Designing an antibody against a clostridial N-acetyltransferase

This site on 2,3,4,5-tetrahydropyridine-2,6-dicarboxylate N-acetyltransferase from Clostridia poses a mixed chemical problem. A helix presents a tryptophan among several glutamates, beside a nonpolar patch of leucine, isoleucine and methionine. A binder has to cover the greasy surfaces while accommodating charges that would otherwise face water.

Target sequence: MNYKNVKIAEGARIAKQSVILGNVTIGRDSCVLYYAVIRGDDAPVVIGEETNIQENCTIHVSHNMPVHIGNNVTVGHNAVIHGCTIGDRTLIGMGAVILDGAKIGNDCIIGAGSLVTKNTVVPDGSLVMGSPARIKRNLTWEEKLGIVENSKEYLTVSEEMKAQDVL

Starting antibody Fv: VH: EVQLVESGGGLVQPGGSLRLSCAASGFSDAIDIMHWVRQAPGKGLEWVSAIIQSGSTIYYADSVKGRFTISRDNSKNTLYLQMNSLRAEDTAVYYCARVLIYFGEEFRVEPVWGQGTLVTVSS VL: DIQMTQSPSSLSASVGDRVTITCQASQDVNVGLNWYQQKPGKAPKLLIYDASNLETGVPSRFSGSGSGTDFTFTISSLQPEDIATYYCQQILEVPFTFGQGTKVEIK

Here is the predicted structure of the unmutated complex.
């Protein structure tokens, strides 16, 4: 297994205290904050553009179960992302756990502390909460735009942190 | 607690211009979308325009498109509505509304309304 | 655009009566519907969000139900301070259209 096949695109901001190993691709202007661990050993991890992986997140794969995370995604503090697919413009609340084979669409919110069990399919535009997670309703236009604004706010925040030499 | 205060309403002739302001007070770490909603005398509510926090996404009702311009100054926490080519049918109380979206510990959405400012368009 | 048809346009009821207002959307809005109370000379006040959830600080006599295209707002026991005009609004997509309003009066 090659643990050094990490590809980090232009403008990405990676905290020194994070750990990124294996076959991992991180897209343009994304950030990986303090103490996040991303390990793409048994399958690849692909992270899109303008996506933020917040503090203490764990992203790992299973055999034949890669992780794909889209563009403008927020992965909140202490989230566990394991062997699953997350679409664009989706927010994963802090402490959420997403298990192997889950397919979360675009424009979704996964509530803080939620457990998305194996092979769960979350359609585009869903608000999902609970342990085990259940679809609660569709997102509004405002909420969908808010997710994108939140991801762009992390571009500003991570630029400021880099400018102050704390990343 | 977030509060909104509108100003800039008044009497204006048809074809004239006015600029409305909406000052937001109170700190929030939420993402917001701000709106103008109007109400003609004795009539119901009509959505007018929206602007997202960054200013990058703006929407207008067809009735005002091309005549009104929404903008915001985030350093002053102030929303603006520049109203040009005013018509009698633009006579209304104009409300500022702010929808706060909290993505932190508990996801929630909080709408806040101002008290309105009256615009009268007449000869 | 999604049109919101609210009925009745006005009603008159006695203190303590159960009051029901309906709102129909021209297309499926899921539960993306709010109910507002507006007293004369005041800004609208949110009472019910996402069709059925009571806003913080709103008395429990107010309730909402429905999904899709058909929605109901209820005051279980009308009080004198409930004299107002009530509006539904779809919040799923722009333009965020309102119902025409229902004026509630005390007999």
């Amino acid at each position: 297994m090659n643990y050094k096949n990490v590809k980090i695109a232009e403008g990405a901001r990676i905290a020194k205290q994070s750990v990124i190993l294996g076959n991992v691709t991180i897209g343009r202007d994304s950030c990986v904050l303090y103490y996040a661990v991303i390990r793409g050993d048994d399958a690849p991890v692909v992270i899109g553009e303008e996506t933020n992986i917040q503090e203490n997140c764990t992203i790992h794969v299973s055999h034949n179960m890669p992780v794909h995370i889209g563009n403008n995604v927020t992965v909140g503090h202490n989230a566990v992302i394991h062997g699953c697919t997350i679409g664009d413009r989706t927010l994963i609340g802090m402490g959420a756990v997403i298990l192997d084979g889950a397919k979360i669409g675009n424009d979704c919110i996964i509530g803080a502390g939620s457990l998305v069990t194996k092979n769960t399919v979350v359609p585009d535009g869903s608000l999902v909460m609970g342990s085990p997670a259940r679809i609660k309703r569709n997102l509004t236009w405002e909420e969908k735009l808010g997710i994108v604004e939140n991801s762009k706010e992390y571009l500003t925040v991570s630029e400021e942190m880099k400018a102050q030499d704390v990343l | 607690e977030v509060q909104l205060v509108e100003s800039g309403g008044g009497l204006v002739q048809p074809g004239g211009s006015l600029r409305l302001s909406c000052a937001a007070s109170g700190f929030s770490d939420a993402i917001d979308i701000m709106h103008w909603v109007r109400q003609a005398p004795g009539k119901g509510l009509e959505w007018v325009s929206a602007i997202i926090q960054s200013g990058s996404t703006i929407y207008y009702a067809d009735s005002v498109k091309g005549r009104f311009t929404i903008s915001r100054d985030n350093s002053k926490n102030t929303l603006y509505l520049q109203m040009n080519s005013l018509r009698a049918e633009d006579t209304a109380v104009y409300y500022c509304a702010r929808v706060l979206i909290y993505f932190g510990e508990e996801f929630r959405v909080e709408p806040v309304w101002g008290q309105g400012t009256l615009v009268t368009v007449s000869s | 655009d999604i049109q919101m048809t609210q009925s009745p346009s006005s009603l008159s009821a006695s203190v303590g009566d159960r009051v029901t207002i309906t709102c129909q959307a021209s297309q499926d809005v899921n539960v993306g519907l709010n109910w507002y109370q507006q007293k004369p000379g005041k800004a609208p006040k949110l009472l019910i969000y996402d069709a059925s959830n009571l806003e913080t600080g709103v008395p429990s006599r107010f309730s909402g139900s429905g999904s899709g295209t058909d929605f109901t707002f209820t005051i279980s026991s009308l009080q004198p301070e409930d004299i107002a005009t009530y509006y539904c609004q779809q919040i799923l997509e722009v333009p965020f259209t309102f119902g025409q309003g229902t004026k509630v009066e005390i007999k």

HC and LC mark the binder's heavy and light chains, and residues without either label belong to the target. Numbering runs sequentially along each chain. All structures and outcomes are computed rather than measured, with each change in binding reflecting how a prediction model rates that variant's interface. Each step is compared with the parent, the best design so far, and only improvements are carried forward.

Q: HC F107 rests against I109, L127, M129 and E143. What does HC F107->Y do?

A: The predicted effect is negative. Tyrosine keeps those contacts and adds a hydrogen bond to E143, which may not repay the cost of placing a hydroxyl beside a nonpolar patch.

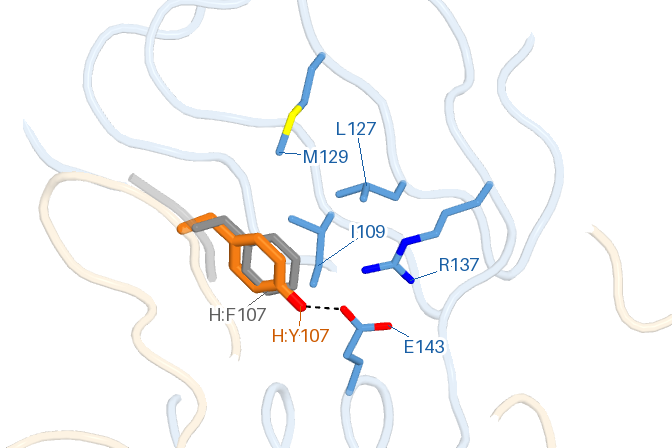
HC F107->Y, with the old side chain gray, the new one orange, and target residues including I109, L127, M129 and E143 blue. Throughout, dashed lines are the polar contacts of just the one model drawn; some don't hold up in repeat predictions, and the text doesn't count them.

Q: HC F103 lies against L91 and the helix residues G146, I147 and N150. How does HC F103->W fare?

A: This mutation is predicted to be severely damaging. Tryptophan retains those neighbors and also reaches I109, so the contacts alone do not explain the loss. The larger ring may sit awkwardly against the helix.

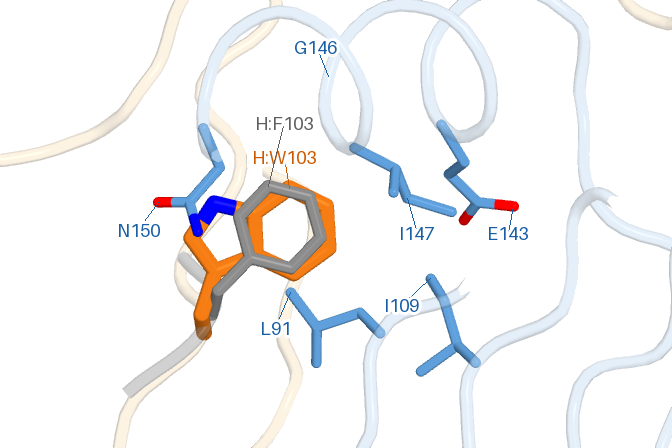
HC F103->W with L91, I109, G146, I147 and N150.

Q: HC I52 contacts L145 and E149. What follows from HC I52->T?

A: The change is predicted to be advantageous, and this variant becomes the parent. Threonine keeps both contacts and hydrogen-bonds to E149, as do HC S56 and the backbone of HC Q53. LC I91 gains a backbone hydrogen bond with W141, while HC I101 loses contact with E143. A smaller, polar side chain probably lets this loop gather around the E149 carboxylate.

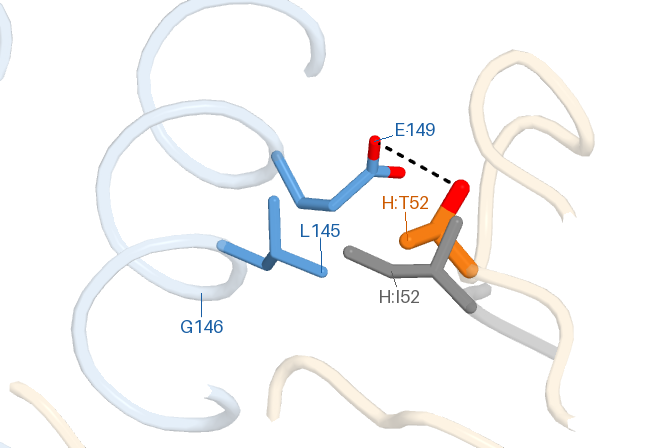
HC I52->T with L145, G146 and E149.

Q: In the new parent, HC F107 still meets I109, L127, M129 and E143. What happens with HC F107->W?

A: This step has a negative predicted effect. Tryptophan hydrogen-bonds to E143 but leaves M129. Elsewhere, HC I31 loses G146, and HC Q53 loses its packing against E149 and its hydrogen bond to E153. As with tyrosine, extra bulk bearing a polar group seems a poor match here.

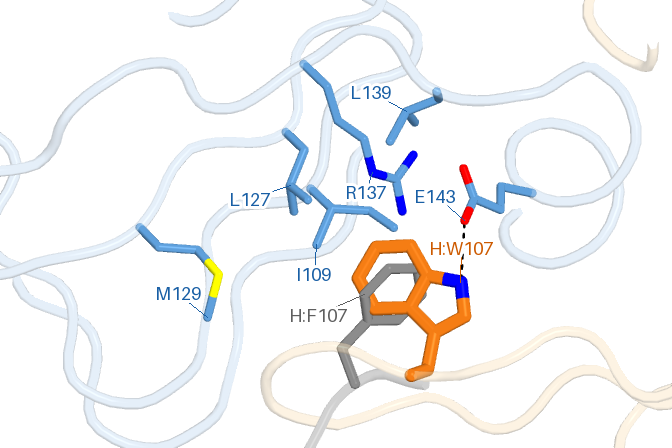
HC F107->W with I109, L127, M129 and E143.

Q: LC F96 sits against W141 and E142. What is expected of LC F96->D?

A: The predicted effect is positive, so the mutation joins HC T52 in the parent. Aspartate stays against W141 and hydrogen-bonds to it, while HC H35 gains contact with that tryptophan and HC A50 loses it. The new bond may outweigh the repulsion expected from nearby E142.

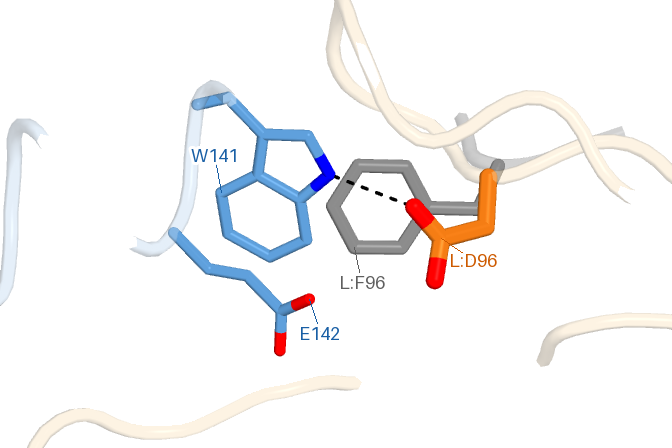
LC F96->D with W141 and E142.

Q: HC G104 only grazes M94 and A112. How does HC G104->N compare?

A: It is predicted to be tolerated, with no gain, and the parent stands. Asparagine merely brushes M94, apparently too lightly to matter.

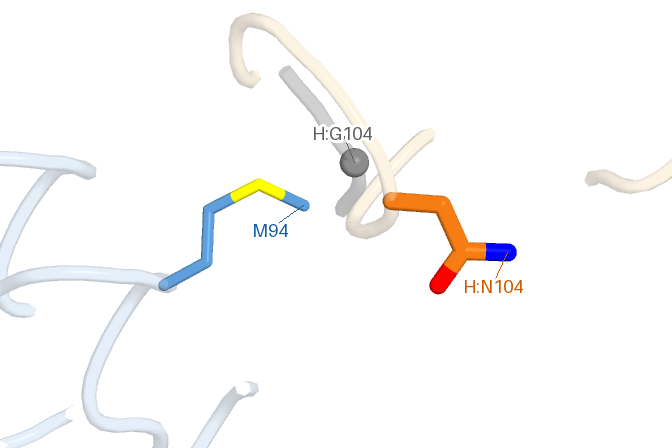
HC G104->N with M94.

Q: HC I101 leans on E142. What does HC I101->N do?

A: The mutation is predicted to be damaging. Asparagine makes only glancing contact with E142, E143 and G146. HC I33 gains W141, but packing is lost between HC I31 and G146, HC Q53 and E149, and HC F107 and M129. The nonpolar bulk of isoleucine probably helps seat the surrounding loops.

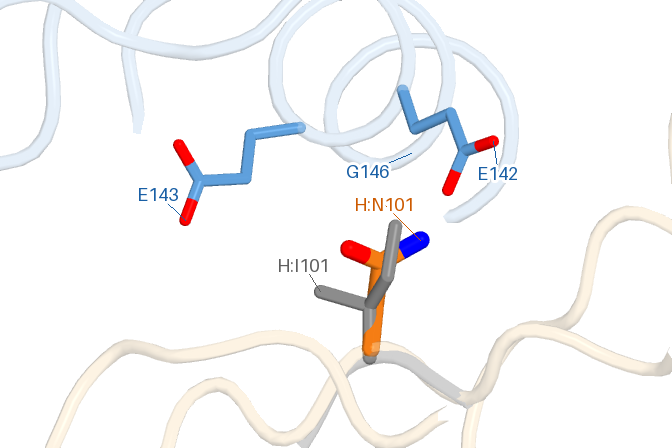
HC I101->N with E142, E143 and G146.

Q: HC L100 has no consistent contact with the target. What comes of HC L100->I?

A: Predicted binding is essentially unchanged. Isoleucine does not engage the target either, and the loss of packing by HC Q53 on E149 and HC F103 on I109 carries no evident cost.

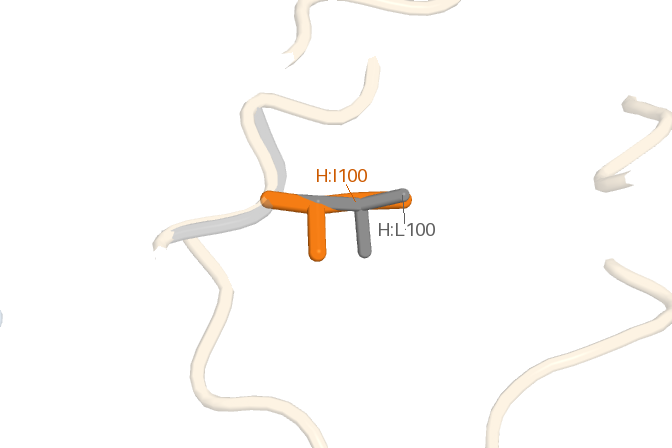
HC L100->I, with no target residue near enough to be drawn.

Q: LC V31 touches R137. How does LC V31->L fare?

A: The predicted effect is neutral. Leucine meets the same arginine, and its extra carbon finds no new partner.

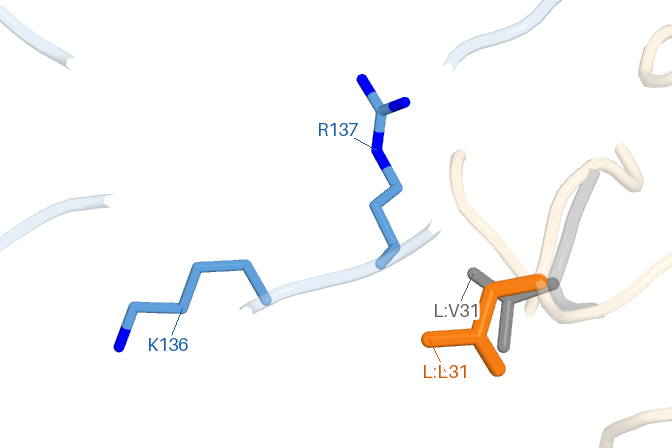
LC V31->L with K136 and R137.

Q: LC L92 and W141 share a hydrogen bond between their backbones. What happens with LC L92->V?

A: Valine is predicted to be tolerated. The bond persists, as is reasonable for an interaction that uses no side-chain atoms.

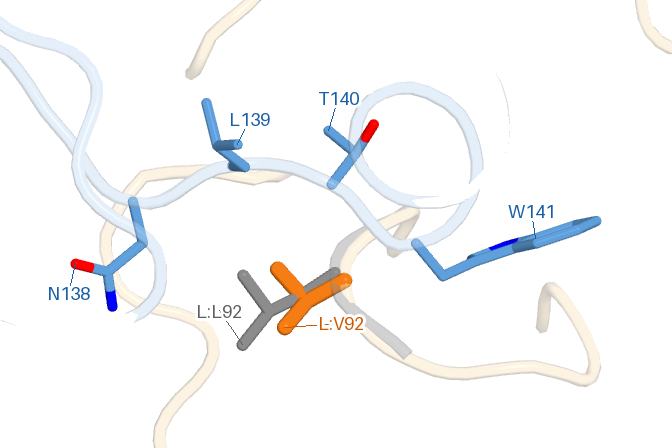
LC L92->V with N138, L139, T140 and W141.

Q: HC S56 hydrogen-bonds to E149. What follows from HC S56->A?

A: The prediction hardly moves. Alanine gives up the bond and only skims E149 and K152. The other donors in this loop probably suffice for the carboxylate.

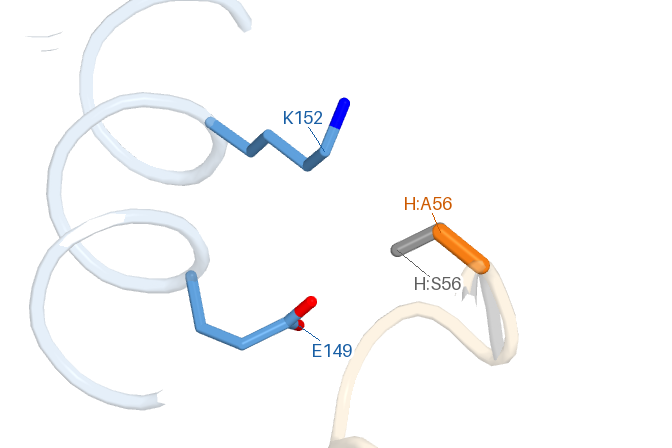
HC S56->A with E149 and K152.

Q: HC F107 spans I109, L127, M129 and E143. What is expected of HC F107->I?

A: This mutation is predicted to be tolerated, and the parent keeps phenylalanine. Isoleucine retains only I109, and HC I31 loses G146. Taken with tyrosine and tryptophan, this suggests that staying nonpolar and modest in size matters more here than touching every neighbor.

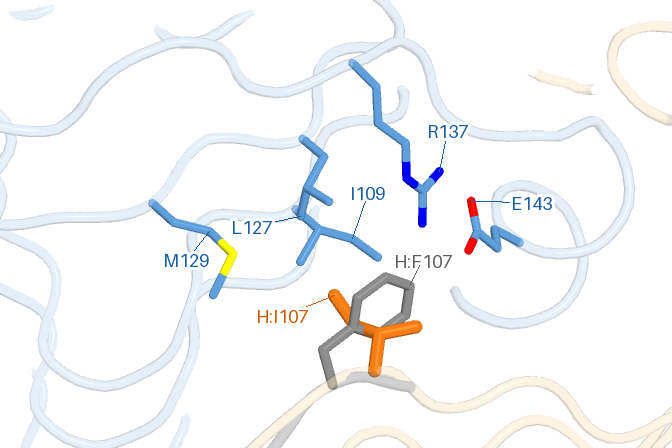
HC F107->I with I109, L127, M129 and E143.

Q: LC D50 lies against R137 and forms a salt bridge with it. What does LC D50->Q do?

A: Its predicted effect is neutral. Glutamine remains against R137 without the salt bridge, so the charge pair may be worth little more than it costs to strip of water.

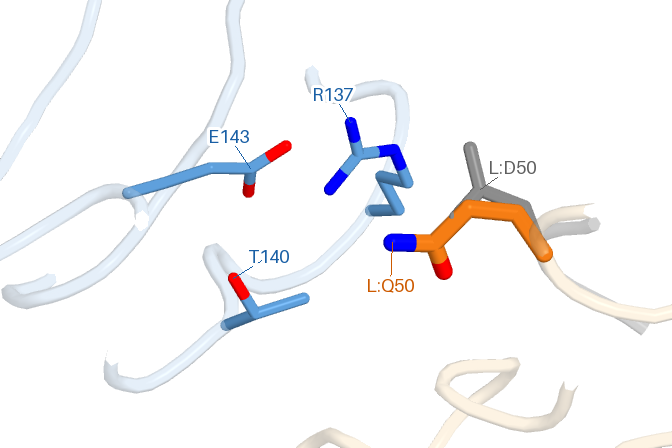
LC D50->Q with R137, T140 and E143.

Q: HC V99 abuts E142. How does HC V99->I compare?

A: The predicted effect is strongly negative. Isoleucine still meets E142, but HC F107 comes away from I109 and L127, and HC Q53 loses its packing against E149. There may be so little room that one added carbon shifts the fit of the heavy-chain loops.

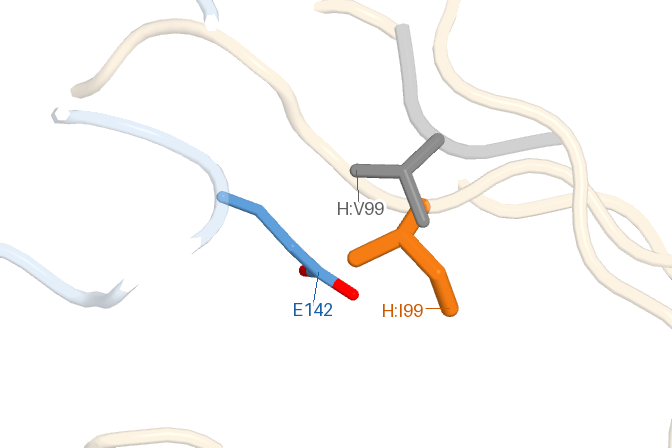
HC V99->I with E142.

Q: LC E93 makes only faint contact with W141. What comes of LC E93->L?

A: The swap is predicted to be tolerated. Leucine engages W141 just as lightly, suggesting that this side chain contributes little to the interface.

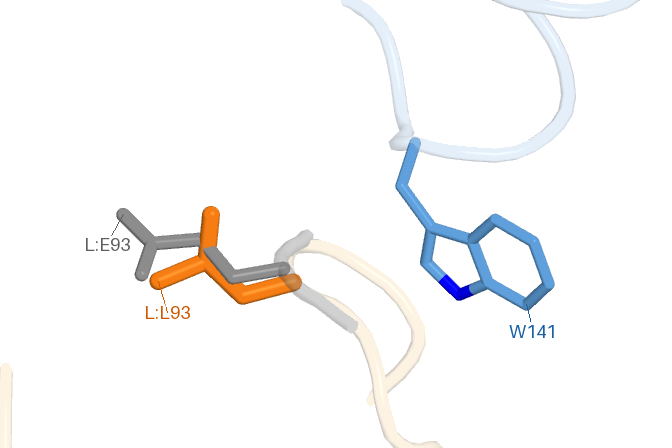
LC E93->L with W141.

Q: LC N30 rests on N138 and hydrogen-bonds to its backbone. What happens with LC N30->T?

A: Modelled binding stays about level. Threonine loses the bond and scarcely reaches N138, so this contact appears dispensable.

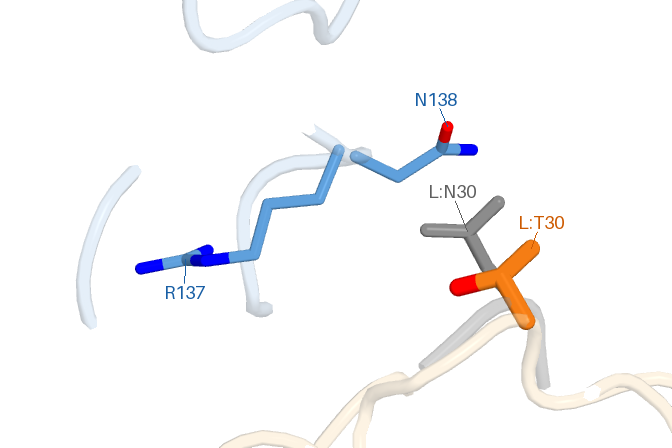
LC N30->T with R137 and N138.

The best design carries HC I52->T and LC F96->D. Its interface is modelled with confidence, and the predicted effect relative to the start is strongly positive.

Final sequence: VH: EVQLVESGGGLVQPGGSLRLSCAASGFSDAIDIMHWVRQAPGKGLEWVSAITQSGSTIYYADSVKGRFTISRDNSKNTLYLQMNSLRAEDTAVYYCARVLIYFGEEFRVEPVWGQGTLVTVSS VL: DIQMTQSPSSLSASVGDRVTITCQASQDVNVGLNWYQQKPGKAPKLLIYDASNLETGVPSRFSGSGSGTDFTFTISSLQPEDIATYYCQQILEVPDTFGQGTKVEIK

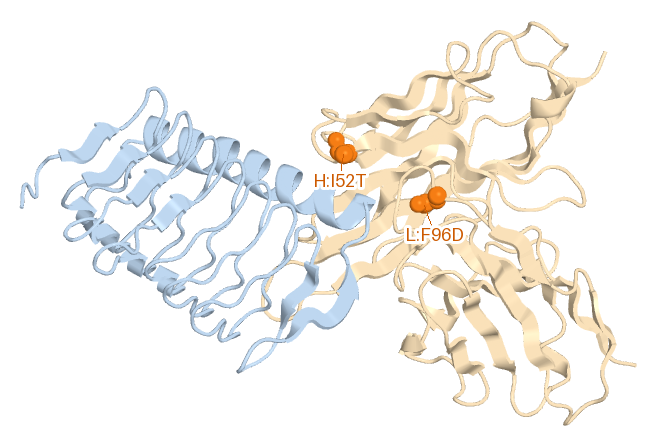
The whole final complex, with the target pale blue, the binder pale orange, and the side chains from HC I52->T and LC F96->D as orange spheres.

The predictions favor a binder that follows the helix from W141 to E153 and meets its polar groups with hydrogen bonds. Around E149, that means small donors, with HC T52 working alongside HC S54 and the backbone of HC Q53. At W141, they prefer aspartate to phenylalanine at LC 96, while HC H35, HC Y59 and LC V94 surround the ring and LC 92 bonds to the backbone.

In the third heavy-chain loop, the predictions favor closely fitted nonpolar side chains: valine at HC 99, isoleucine at HC 101, phenylalanine at HC 103, and phenylalanine or isoleucine at HC 107. The changes to avoid are added bulk at HC 99 or HC 103 above all, followed by asparagine at HC 101 and larger, hydrogen-bonding rings at HC 107. HC 56, 100 and 104 and LC 30, 31, 50, 92 and 93 each accept the one substitution tried, with no predicted gain.